A methionine, greasy and flexible, lay along a helical stretch of the target, with a phenylalanine next door and charged residues a turn away on either side. The target was an archaeal NusA-like transcription termination signal-binding factor, possibly a single domain of it, and the binder was a nanobody.

Target sequence: MTKLNNEEIKLMMFLQDATKAAIRDVYDDGKTIAVVVAEGDVGKIIGPGGKIINNLKKKLKKDIIVIEWHEQLERFISNIFAPIKVNVIIEGETAKVISTPEERKYLIGRGGSKIKLAKILVERNFRKLEIRV

Starting nanobody: QVQLQESGGGLVQAGGSLRLSCAASGTFLGLNIMGWYRQAPGKQREWVAGISRSFLTKYADFVKGRFTISRDNAKNTVFLQMNSLKPEDTAVYYCNRITVFNGEDDGPWGKGTQVTVSS

The methionine was target M13. Numbering runs sequentially along each chain, without an antibody scheme, and all mutations were in the binder. Every structure and binding outcome here came from computation, not measurement.

## Trial 1: I33P and T99I

I33P in CDR1 was paired with T99I in CDR3. The starting design had no reliable pose, so neither old residue had assignable contacts. Predicted binding was reduced, and the start remained the running best. The variant could not be placed either, which left the result without a structural explanation.

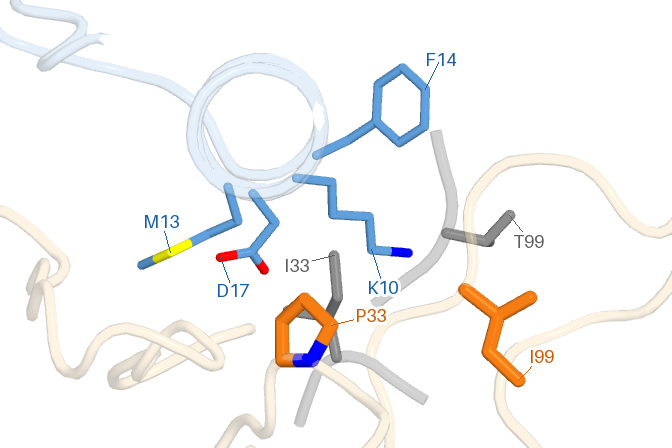
I33P and T99I near target K10, M13, F14 and D17, with old side chains gray, new ones orange and target residues blue. Here and below, any dashes link polar atoms that lie close in one sampled model; some don't hold up in repeat predictions, and the text doesn't count them.

## Trial 2: I33R and S54T

I33R put a charge in CDR1, and S54T added a methyl group in CDR2, again with no known contacts to start from. The pair scored below the starting design. Its placement stayed uncertain, so neither mutation could be singled out.

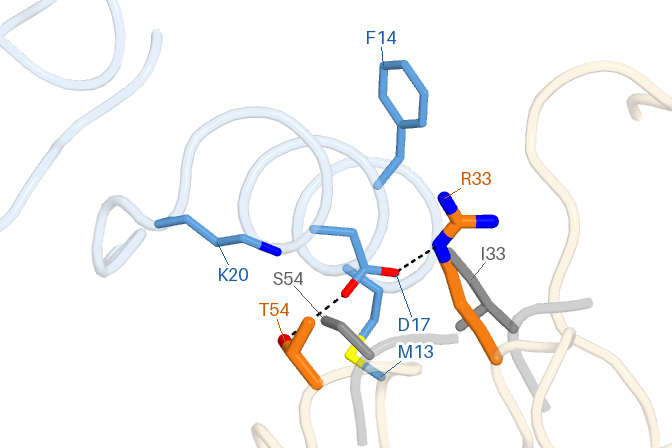
I33R and S54T with target M13, F14, D17 and K20.

## Trial 3: I33M and L56I

I33M and L56I swapped hydrophobic shapes in CDR1 and CDR2 of the still unplaced nanobody. The modelled interface improved, and this became the running best. A credible pose emerged, with binder M33 against target M13 and F14, and binder I56 against target Q16. Flexible, unbranched methionine may have adapted well to those hydrophobic neighbours, although either mutation could have produced the gain.

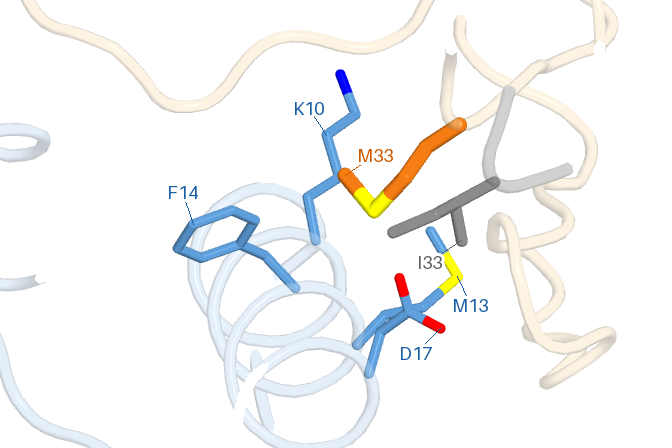
I33M with target K10, M13, F14 and D17.

## Trial 4: M33W and R53G

M33W enlarged the residue lying on target M13 and F14, while R53G removed a CDR2 side chain that grazed target D17. Predicted binding was sharply reduced, and the pose became unreliable. Tryptophan may have been too bulky, or the lost positive charge may have mattered near the aspartate.

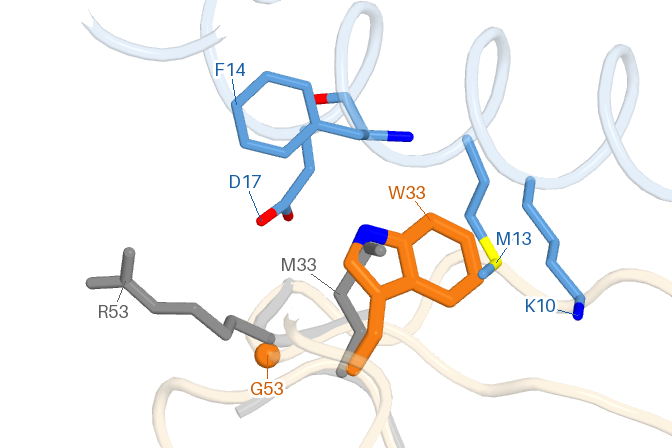
M33W and R53G laid onto the earlier pose, with target K10, M13, F14 and D17.

## Trial 5: I51Y and I98K

I51Y changed a CDR2 residue that only brushed target M13, and I98K a CDR3 residue resting on target K10. This variant was predicted to bind far more weakly and had no dependable placement. One lysine facing another could have been repulsive, and tyrosine could have disturbed the base of CDR2.

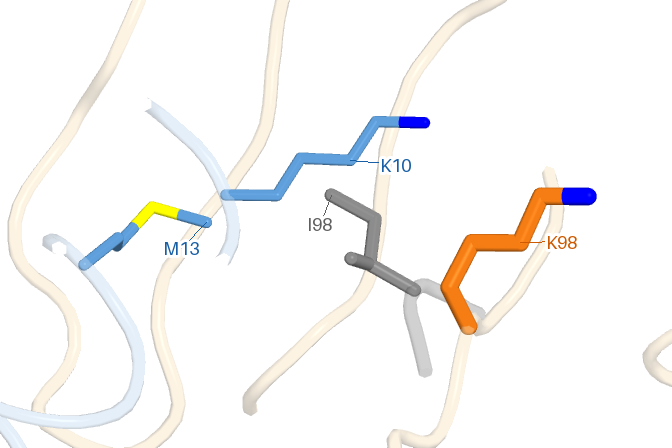
I98K laid onto the earlier pose, with target K10 and M13.

## Trial 6: G50I and K58R

Both G50I and K58R fell in CDR2, where the glycine had skimmed target M13 and the lysine had lain across target I9 and M13. The pair was predicted to weaken binding. With no trustworthy pose, crowding around the target methionine by the larger side chains was only a possible explanation.

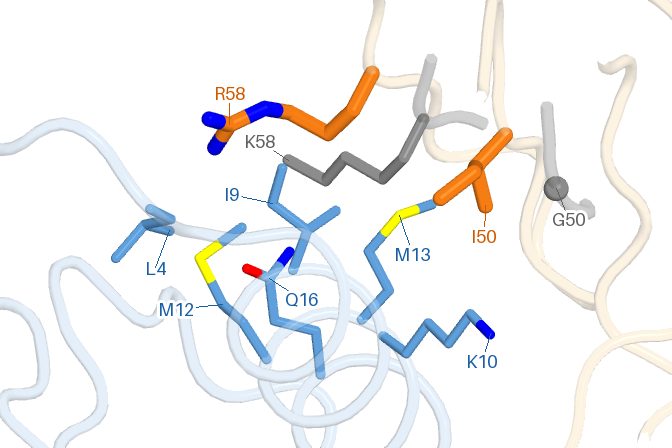
K58R and G50I with target L4, I9, K10, M12, M13 and Q16.

## Trial 7: G50F and I56L

G50F added a ring where glycine had lightly met target M13, and I56L restored the original leucine where isoleucine touched target Q16. The variant scored below the running best and could not be placed with confidence. Both replacements of binder G50 had now accompanied losses, suggesting little room there, though neither was tested alone.

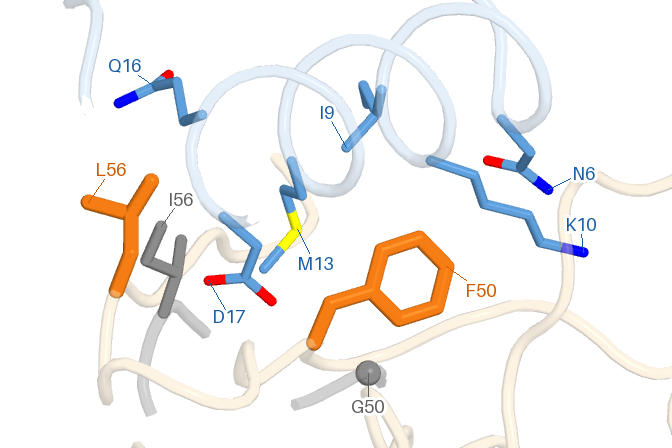
G50F and I56L with target N6, I9, K10, M13, Q16 and D17.

## Trial 8: S54K and V100F

S54K replaced a serine that hydrogen-bonded to target D17 through both backbone and side chain. V100F enlarged a CDR3 valine nestled against target K10, L11 and F14. The modelled interface deteriorated badly, leaving no reliable pose. Lysine complements aspartate in charge but may have been too long to stand in for serine, and phenylalanine may have overfilled the valine's space.

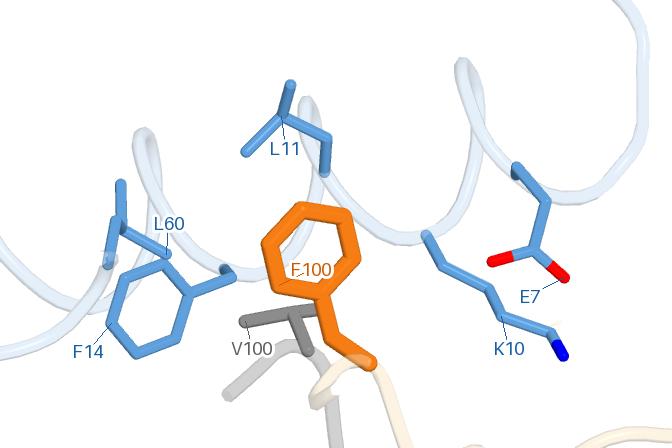
V100F with target E7, K10, L11, F14 and L60.

## Trial 9: S52G and S54A

S52G and S54A stripped the hydroxyls from serines that hydrogen-bonded to target D17; binder S52 had also touched target M13. Predicted binding was reduced, and the docking became uncertain. A carboxylate at an interface generally needs hydrogen-bond donors to replace water, so losing these was a plausible cost.

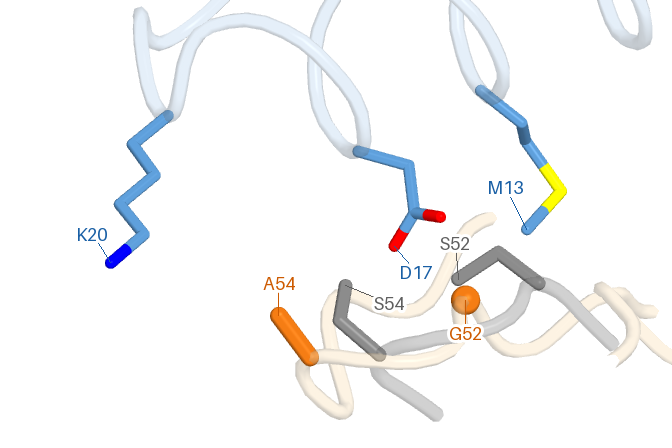
S52G and S54A with target M13, D17 and K20.

## Trial 10: M33F and S54N

M33F put a ring in place of the methionine on target M13 and F14, and S54N put an amide in place of the hydroxyl bonded to target D17. The variant scored far below the running best, with no convincing pose. Asparagine can donate hydrogen bonds, but perhaps not with serine's geometry. Phenylalanine, like tryptophan before it, may have been too rigid here.

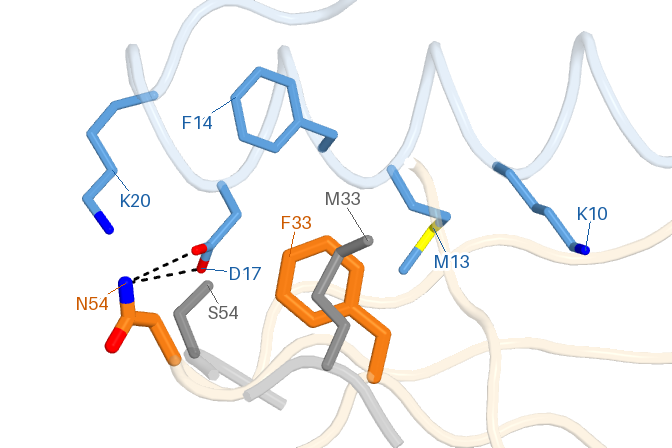
M33F and S54N with target K10, M13, F14, D17 and K20.

## Trial 11: S52Y and K58L

S52Y enlarged the serine that met target M13 and bonded to target D17, while K58L replaced the lysine over target I9 and M13. These mutations were predicted to weaken binding greatly, and the pose was lost. Tyrosine carries its hydroxyl much farther from the backbone and probably could not make the same bond. Leucine's share was unclear.

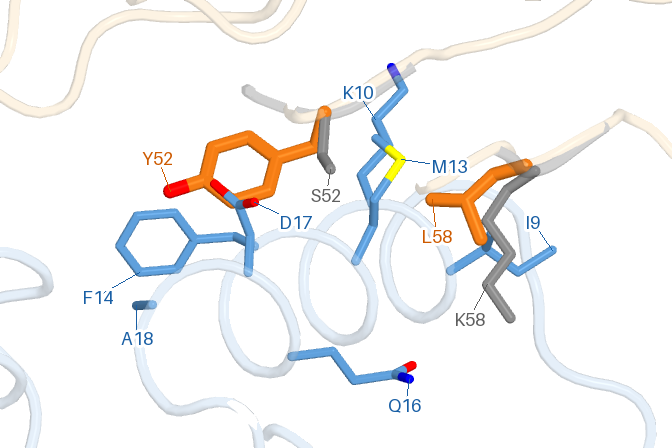
S52Y and K58L laid onto the earlier pose, with target I9, K10, M13, F14, Q16, D17 and A18.

## Trial 12: I51L and S54A

I51L reshaped a residue in marginal contact with target M13, and S54A again removed a hydroxyl bonded to target D17. The design was predicted to bind more weakly and was not reliably placed. A second loss involving S54A supported a role for that hydroxyl, without isolating it.

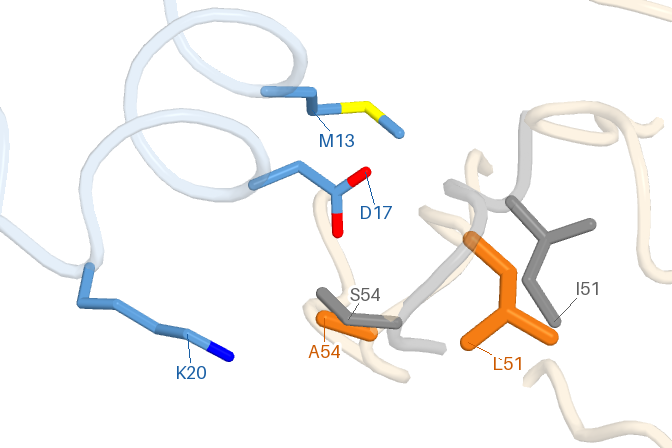
S54A and I51L with target M13, D17 and K20.

## Trial 13: K58G and I98V

K58G removed the side chain lying on target I9 and M13, and I98V shortened the one on target K10. Predicted binding was improved, making this the running best. Binder V98 kept its contact with target K10, whereas binder G58 only grazed target I9 and M13. The contacts alone did not explain the gain; smaller residues may have let the surfaces settle together.

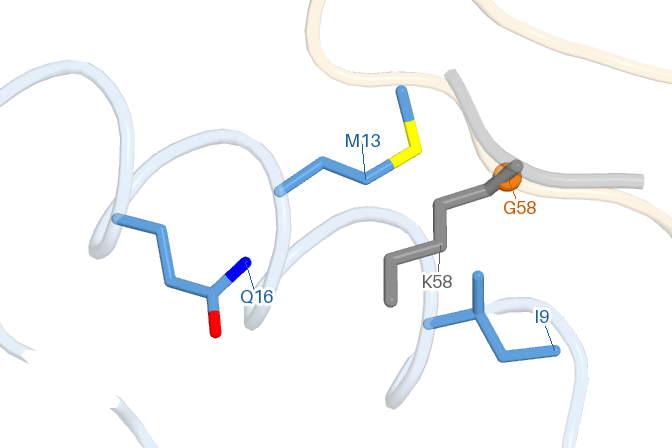
K58G with target I9, M13 and Q16.

## Trial 14: S52T and F55G

S52T altered a serine that now touched and hydrogen-bonded to target D17, and F55G removed a CDR2 ring with no consistent target contact. The variant scored above the running best and replaced it. Binder T52 kept the hydrogen bond and also reached target M13, while binder G55 stayed clear of the target. Threonine's methyl may have added packing, or glycine may have eased the loop's turn.

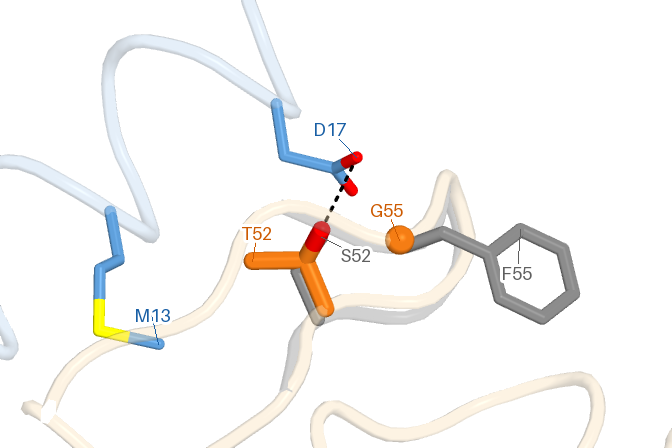
S52T and F55G with target M13 and D17.

## Trial 15: T52K and S54Y

T52K and S54Y replaced the small residues hydrogen-bonded to target D17, the threonine also having leaned on target M13. Predicted binding was severely reduced, and no dependable pose remained. Both new side chains could donate hydrogen bonds, but they were probably too long for such a close approach.

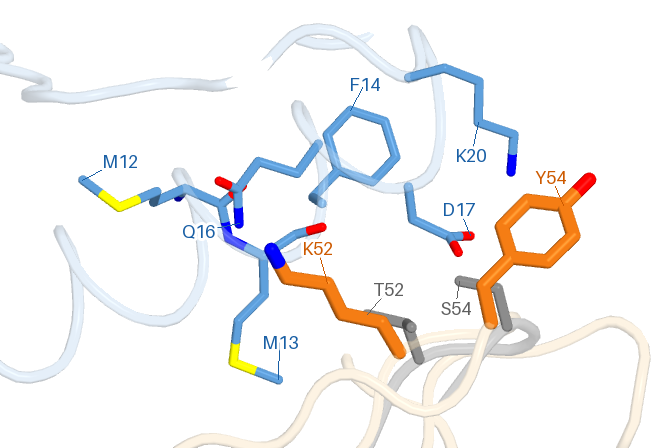
T52K and S54Y laid onto the earlier pose, with target M12, M13, F14, Q16, D17 and K20.

## Trial 16: I51L and F101L

I51L revisited the light contact with target M13, and F101L replaced a CDR3 ring spanning target F14, K59 and L60. The modelled interface deteriorated markedly, although a pose survived. Binder L51 still brushed target M13, but binder L101 reached only target L60, and binder I56 lost its contact with target M13. The ring's lost coverage was a likely cause, though I51L may also have shifted CDR2.

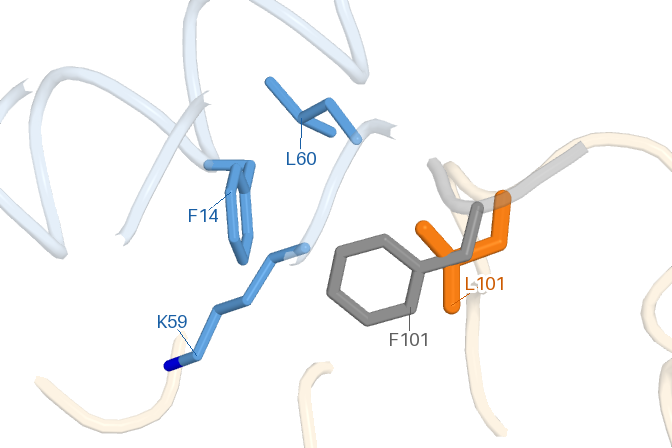
F101L with target F14, K59 and L60.

## Trial 17: G58L and Y59V

G58L and Y59V changed CDR2 neighbours that both skimmed target I9, the glycine also grazing target M13. The variant was predicted to bind much more weakly and could not be reliably docked. Leucine at binder position 58 had now featured in two large losses, consistent with crowding, but removing the tyrosine could also have mattered.

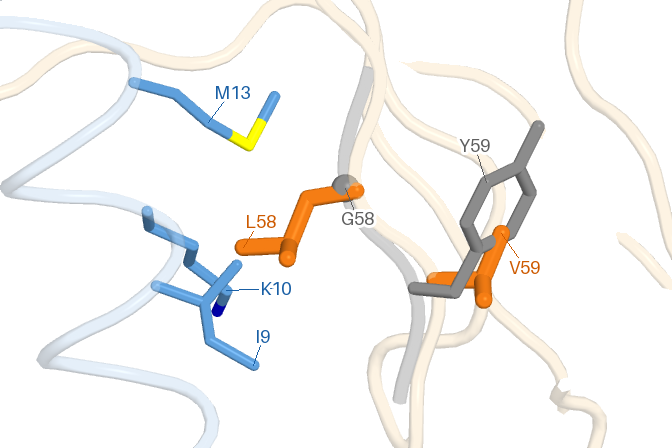
G58L and Y59V laid onto the earlier pose, with target I9, K10 and M13.

## Trial 18: I56D and F101W

I56D put an acid where isoleucine lay against target M13, Q16 and D17. F101W enlarged the ring on target F14, K59 and L60. The pair scored far below the running best, and its placement was uncertain. The new aspartate may have been repelled by target D17, and tryptophan may not have fitted the phenylalanine's space.

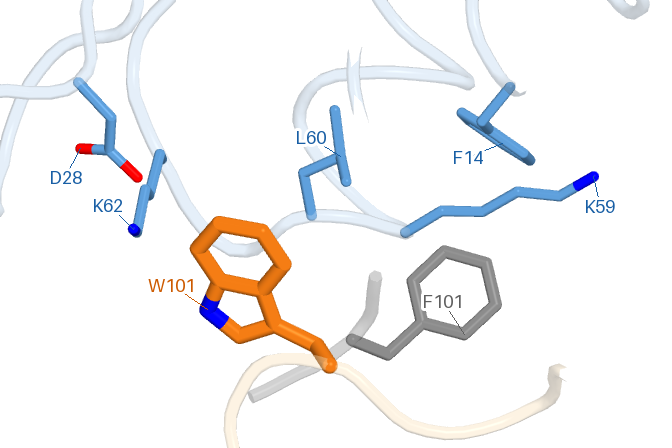
F101W laid onto the earlier pose, with target F14, D28, K59, L60 and K62.

## What the predictions favored

The best design came from trial 14 and carried I33M, S52T, F55G, L56I, K58G and I98V. It was predicted to bind far more tightly than the start, with moderate confidence in its interface.

Final nanobody: QVQLQESGGGLVQAGGSLRLSCAASGTFLGLNMMGWYRQAPGKQREWVAGITRSGITGYADFVKGRFTISRDNAKNTVFLQMNSLKPEDTAVYYCNRVTVFNGEDDGPWGKGTQVTVSS

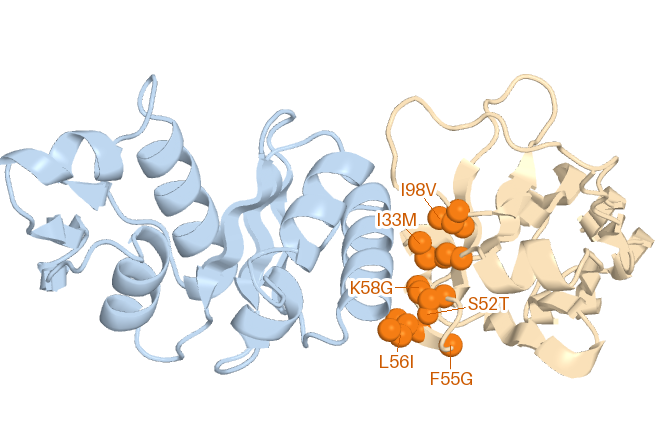
The final complex, with the target pale blue, the binder pale orange and side chains that differ from the start as orange spheres.

The predictions favored compact or flexible hydrophobic residues around target M13: methionine at binder position 33 and isoleucine at 56. Target D17 was best served by short hydrogen-bond donors, threonine at binder 52 and serine at 54. In CDR3, valines at 98 and 100 lay on target K10, the latter also reaching target F14 and L60, and phenylalanine at 101 covered target F14, K59 and L60. Two framework residues, never mutated, completed the interface: binder W47 rested on target N6, I9 and K10, and binder D61 formed a salt bridge with target K3.

Because mutations came in pairs, preferences at single positions remained inferences. The predictions favored glycine at binder 50 and 58 and keeping the phenylalanine at 101. They argued against rings at binder 33 and 100, long or hydroxyl-free residues at 52 and 54, and like charges facing target K10 or D17.